# Tuning a nanobody against a bacterial association-domain protein

The target is a protein from Planctomycetota, annotated as containing a calcium/calmodulin-dependent protein kinase II association domain. The sequence shown may be just one domain of it.

Target sequence: MPDSRNHETEIIELTRQLVESIVHSDWETYTQLCSEDLTAYEPEANGHLVKGMAFHKHYFDMQNASPYANATTTLSSPSVRMMGEKAAVIAYVRLTQRVGSDNKSTTSSTQETRVWQQIDDVWKHVHFHRT

Starting nanobody: QVQLQESGGGLVQAGGSLRLSCAASGSTKKLKFMGWYRQAPGKEREFVAGIIFFTTKYYADSVKGRFTISRDNDTVYLQMNSLKPEDTAVYYCAASNNLTYKKADRIDYWGQGTQVTVSS

Computed backbone of the complex, before any changes:
Amino acid sequence: MPDSRNHETEIIELTRQLVESIVHSDWETYTQLCSEDLTAYEPEANGHLVKGMAFHKHYFDMQNASPYANATTTLSSPSVRMMGEKAAVIAYVRLTQRVGSDNKSTTSSTQETRVWQQIDDVWKHVHFHRT
Amino acid sequence: QVQLQESGGGLVQAGGSLRLSCAASGSTKKLKFMGWYRQAPGKEREFVAGIIFFTTKYYADSVKGRFTISRDNDTVYLQMNSLKPEDTAVYYCAASNNLTYKKADRIDYWGQGTQVTVSS
Repeated sequence: MPDSRNHETEIIELTRQLVESIVHSDWETYTQLCSEDLTAYEPEANGHLVKGMAFHKHYFDMQNASPYANATTTLSSPSVRMMGEKAAVIAYVRLTQRVGSDNKSTTSSTQETRVWQQIDDVWKHVHFHRT
Repeated sequence: QVQLQESGGGLVQAGGSLRLSCAASGSTKKLKFMGWYRQAPGKEREFVAGIIFFTTKYYADSVKGRFTISRDNDTVYLQMNSLKPEDTAVYYCAASNNLTYKKADRIDYWGQGTQVTVSS
């Protein structure tokens, strides 16, 4: 069997960096990690399947107008399932911790599932679902 | 402001091995890519191997199966096995704060280069 532990660590780190790119509004890194044909379900789309990068660009542009100051994100309990050697699904709880101006912290959570695929020998983020 | 220092080049017979090292210093916390390019006489600088986020490795087709890249903190290594005369080149350490690794003009930092010569 392929050594799934090496790929598991790789997928977790790619996902962590993808989420960091979102939190820090790093559009360049985000697009470099994503396929042009990315599909997604997410709350902002009101139940519609999002296709392509345009919706996400709009989200990043809105986020730049009101960035997440003092936020820290963590991938809690990540589970990676390899589907052969060139595709993987990862699921986890994304924890976001914010400290307000009153020094009180809040923690929010979302459930996220993301699909990664090697396209031309490069890992690309191809689909996600977050609640 | 990142400085890159290569070492490990030299002369080796075809079929032999060399290991290159590159140490990064300075403001290295934002480095997303470290890797190696090479330039043979009369040719353009070309991508050899790279690593992003400490785990994800990419190789030029011409070196797959023969070269292995690894990274330990701010030092990147290139193990070169089964060397061929066409591997003769100046090898440059490369690093970037972004993931654009196959285009030399998008690389943020370069080392001074180390000569690798493979005799037939």

The site spans the target's helical residues E10, E13, L14, Q17, E28, T29, Q32 and L33, strand residues V122 and K124, and loop residues S4, D120 and D121. Numbering runs sequentially along each chain, without an antibody scheme.

Every structure and outcome here is a computer prediction, untested by experiment. Each candidate changes the nanobody and is compared with the template, the best design so far.

## 1. What does K103R do?

K103, in the binder's CDR3, has no steady contact with the target. With arginine there, the modelled interaction gets weaker. The model cannot place the binder confidently, and the contacts offer no explanation.

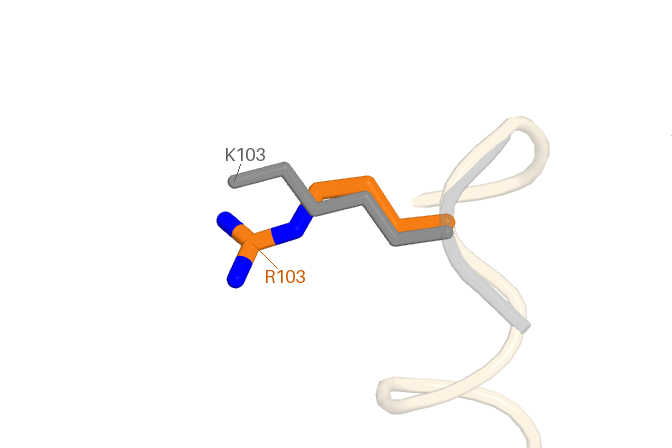
K103R overlaid on the template's pose, with the old side chain gray and the new one orange; target residues, blue in these close-ups, are too distant to appear. In every panel, a dashed line is a polar contact in that particular model; the discussion ignores those that don't recur across predictions.

## 2. How does Y58L+N98S fare?

The binder's Y58, in CDR2, rests against target V122, while N98 in CDR3 only grazes target E28 and Q32. This candidate is far less likely to bind, by the model, and has no reliable pose. Losing the aromatic ring may matter, but the two changes cannot be separated.

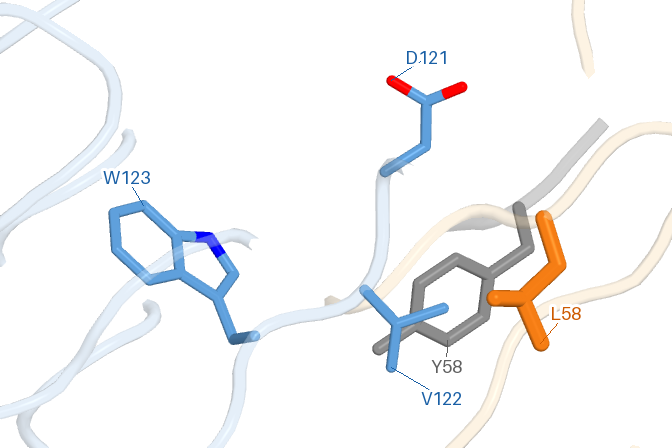
Y58L beside target D121, V122 and W123.

## 3. What happens with L99Y?

L99 in CDR3 lies against the target's Q32 and L33, and its backbone hydrogen-bonds to Q32. The modelled interaction weakens.

Y99 reaches target V122 and hydrogen-bonds to the backbone of W123, but the pose shifts. Binder Y58 moves from V122 to E10, T100 loses its hydrogen bond to Q32, and R106 loses its salt bridge with E28. The larger ring's new contacts apparently do not repay those losses.

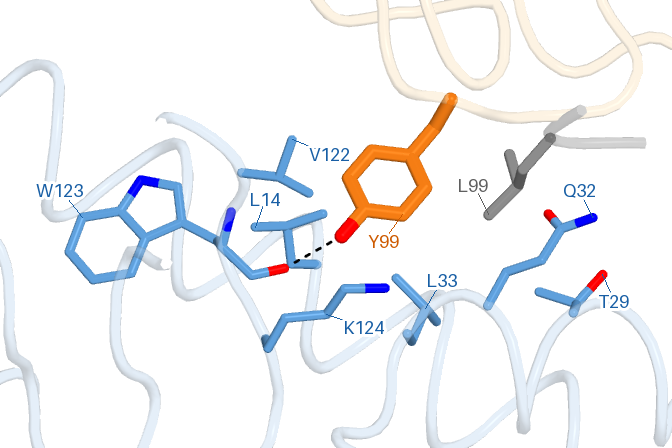
L99Y among target L14, T29, Q32, L33, V122, W123 and K124.

## 4. What comes of N97T+T100Y?

Both positions are in CDR3: N97 has no steady contact, and T100 hydrogen-bonds to target Q32. The modelled interaction gets stronger, and this candidate becomes the template.

In a shifted pose, T97's backbone hydrogen-bonds to Q32 and Y100 covers the target's hydrophobic V122. Binder K32 in CDR1 also engages target Q32, and F53 adds T29. Binder Y58 leaves V122, while L99's hydrogen bond and R106's salt bridge disappear. A ring over valine is a plausible benefit, though neither change can be credited alone.

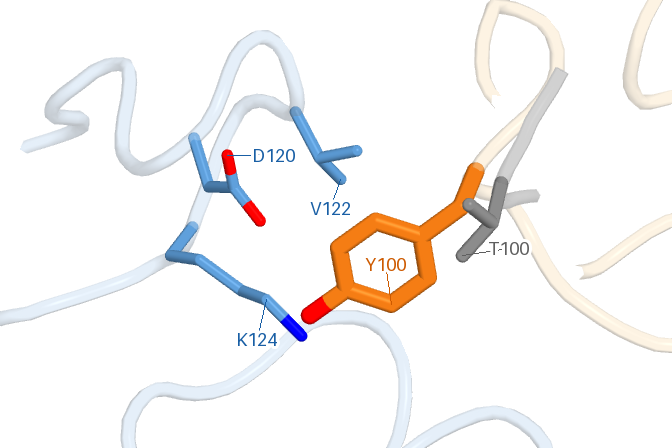
T100Y near target D120, V122 and K124, with the old binder overlaid on the new pose.

## 5. Where does F53L+N98I lead?

F53 in CDR2 sits against the target's L14, Q17, T29 and L33, whereas binder N98 just brushes Q32. Binding becomes much less likely, by the model, and no dependable pose emerges. Shrinking the well-packed ring is a reasonable suspect, but N98I could contribute too.

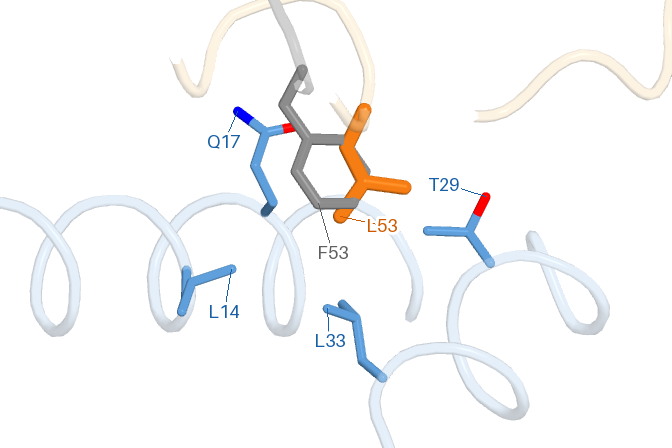
F53L with target L14, Q17, T29 and L33.

## 6. What about Y58F?

In the current template, the binder's Y58 leans on target E10 and hydrogen-bonds to it. The modelled interaction gets much weaker, leaving the binder's placement uncertain. Phenylalanine lacks only tyrosine's hydroxyl, so that group's bond to the glutamate probably helps anchor CDR2.

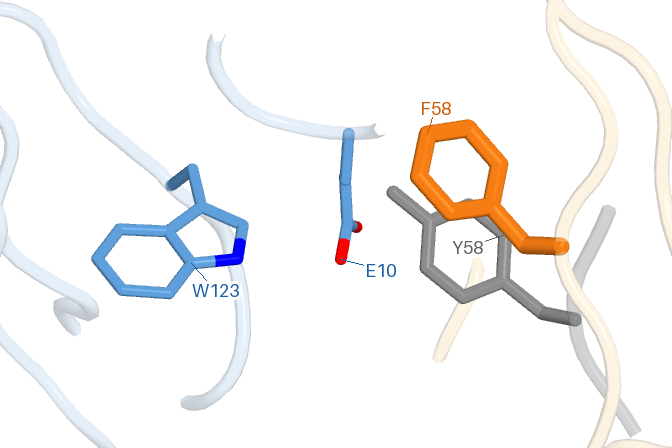
Y58F alongside target E10 and W123.

## 7. How does F53H compare?

Histidine replaces the binder phenylalanine that contacts target L14, Q17, T29 and L33. The candidate is far less likely to bind, by the model, which settles on no clear pose. A smaller, more polar ring is probably a poor partner for the two leucines.

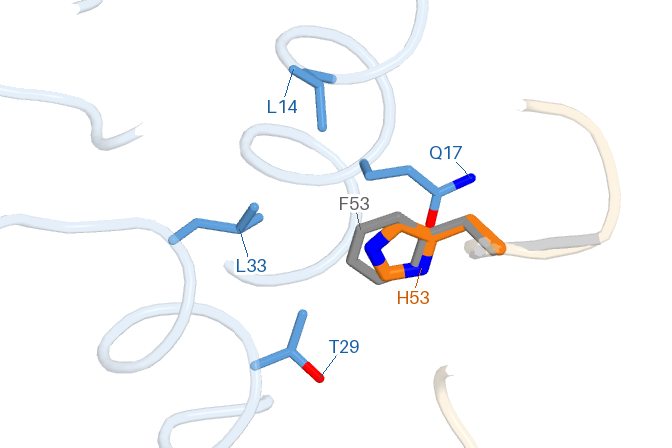
F53H overlaid on the template's pose, with target L14, Q17, T29 and L33.

## 8. What is the effect of T97I?

The binder's T97 hydrogen-bonds to target Q32 through its backbone. Isoleucine makes the modelled interaction much weaker.

I97 merely skims E28 and Q32. Binder K32 also loses its hydrogen bond to target Q32, and binder T55 stops packing against E13. Isoleucine has the same backbone atoms, so its bulkier, nonpolar side chain may nudge the loop out of position.

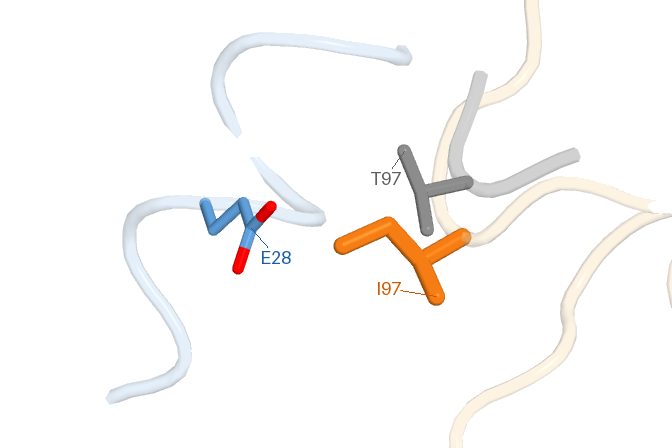
T97I next to target E28.

## 9. What follows from F53Y?

This change adds a hydroxyl to the binder ring that rests on target L14, Q17, T29 and L33. The modelled interaction weakens sharply, with no trustworthy pose. The patch may lack room for the extra group, or a partner to bond with it.

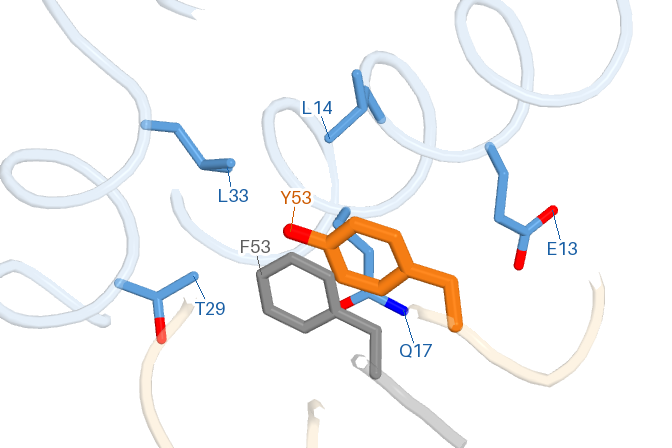
F53Y amid target E13, L14, Q17, T29 and L33.

## 10. What does N98Q bring?

Binder N98 makes only glancing contact with target Q32, and glutamine lengthens it by one carbon. By the model, the result is far less likely to bind.

Q98 hardly touches E28 and Q32, yet the pose moves. Binder Y58 gains target D121, but binder K32 lets go of Q32 and F53 leaves T29. Asparagine may help shape CDR3, a role that its sparse contacts would not reveal.

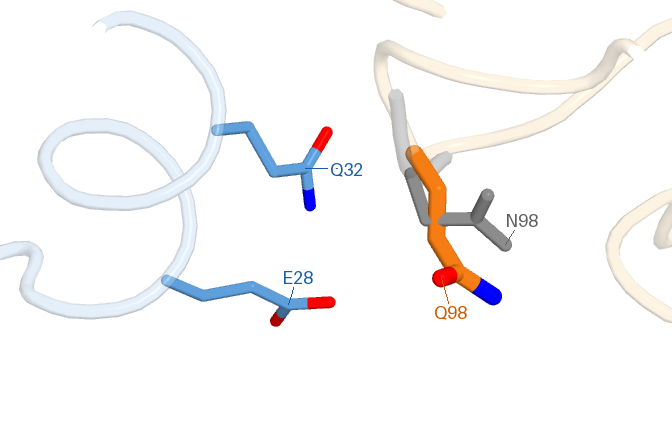
N98Q near target E28 and Q32, with the old binder overlaid on the new pose.

## 11. How does I52Y+T56Q turn out?

In CDR2, I52 grazes target L14, and T56 grazes E10 and E13. Together the changes give a much weaker modelled interaction and no convincing pose. Two larger side chains might crowd the helix, though either could be responsible.

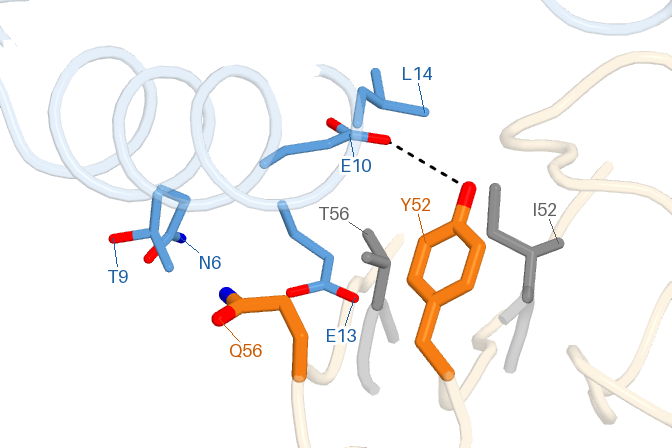
I52Y+T56Q with target N6, T9, E10, E13 and L14.

## 12. What does F53L do alone?

Here binder N98 stays, and only the ring against target L14, Q17, T29 and L33 changes. The candidate is much less likely to bind, by the model, and its pose is unresolved. F53L is therefore damaging by itself. Since leucine is also hydrophobic, the patch seems to need phenylalanine's size and flat shape.

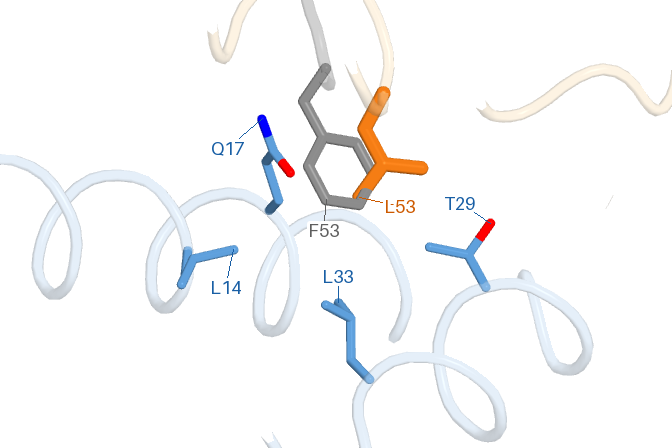
The single change F53L facing target L14, Q17, T29 and L33.

## 13. What does K103R do in this template?

The binder's K103 now forms a salt bridge with target D120. With arginine, the modelled interaction stays about the same, and the template is kept. R103 has no steady contact, suggesting that this bridge contributes little. The same change fared differently in the starting design, so context matters.

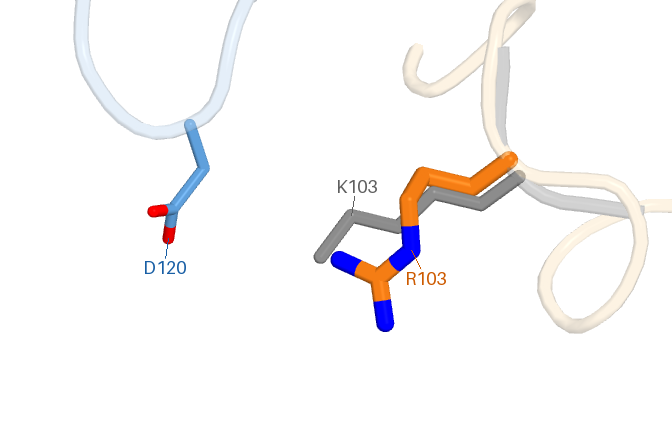
K103R beside target D120.

## 14. What difference does T56L make?

Binder T56 only brushes the target's E10 and E13. The modelled interaction gets much stronger, making this candidate the new template.

L56 packs against E10, E13 and L14, although binder K32 loses its packing on target Q32. Glutamates have nonpolar carbons beneath their charged tips, and leucine probably covers these while reaching the hydrophobic L14.

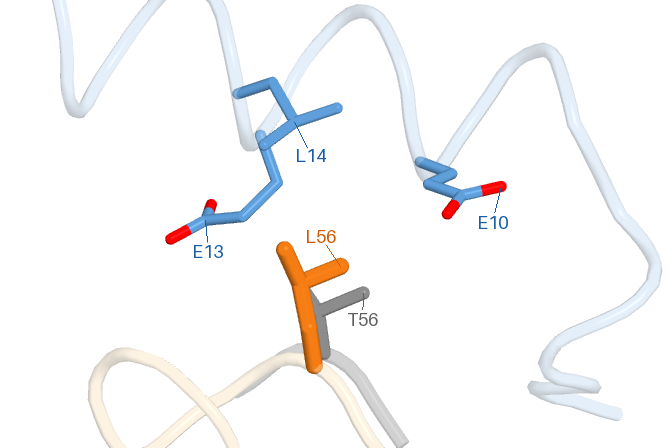
T56L with target E10, E13 and L14.

## 15. What is the result of K32S+K57P?

The binder's K32 rests on target T29 and hydrogen-bonds to Q32, while K57 in CDR2 scarcely meets target S4. This candidate is less likely to bind, by the model, so the template stands.

S32 keeps the hydrogen bond but not the T29 contact, P57 has no steady partner, and binder L99 loses target L33. Reduced packing or proline's constraint on the backbone could be the cause.

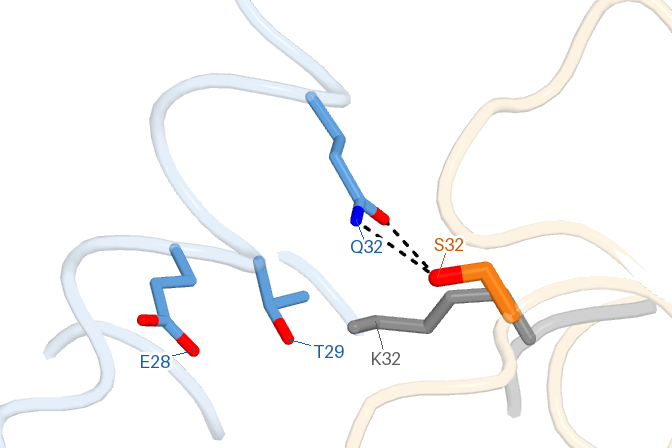
K32S near target E28, T29 and Q32.

## What the target wants

The best design is candidate 14, carrying T56L+N97T+T100Y. Its modelled interaction is much stronger than the starting nanobody's, and its interface is predicted with confidence.

Final nanobody: QVQLQESGGGLVQAGGSLRLSCAASGSTKKLKFMGWYRQAPGKEREFVAGIIFFTLKYYADSVKGRFTISRDNDTVYLQMNSLKPEDTAVYYCAASTNLYYKKADRIDYWGQGTQVTVSS

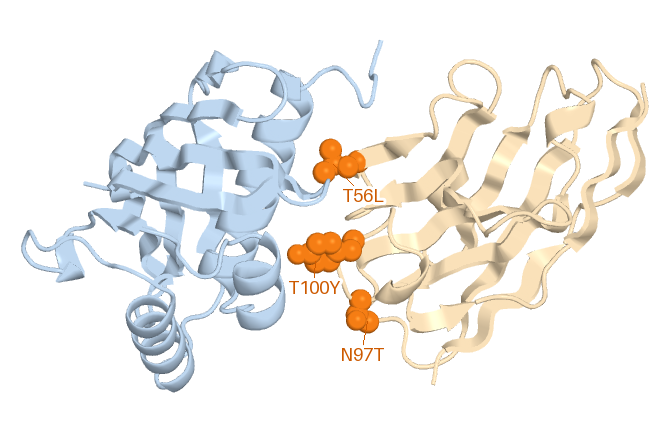
The final complex, with the target pale blue, the binder pale orange and the side chains that differ from the start as orange spheres.

In the binder's CDR2, the predictions favor phenylalanine at 53 against target Q17, T29 and L33, leucine at 56 across E10, E13 and L14, and tyrosine at 58, whose hydroxyl can bond to E10. Binder T55 adds a hydrogen bond to E13.

In CDR3, they favor a small polar threonine at 97, its backbone bonded to target Q32, paired with tyrosine at 100 over V122. Asparagine suits 98, and leucine at 99 spans Q32, L33 and V122. In CDR1, K32 engages target T29 and Q32, and K30 forms a salt bridge with E28, though K30 is never varied.

The predictions argue against replacing the binder's F53 with leucine, histidine or tyrosine, removing Y58's hydroxyl, or enlarging positions 97 to 99. Overall, they favor closely fitted nonpolar packing, held in place by hydrogen bonds to the target's E10 and Q32.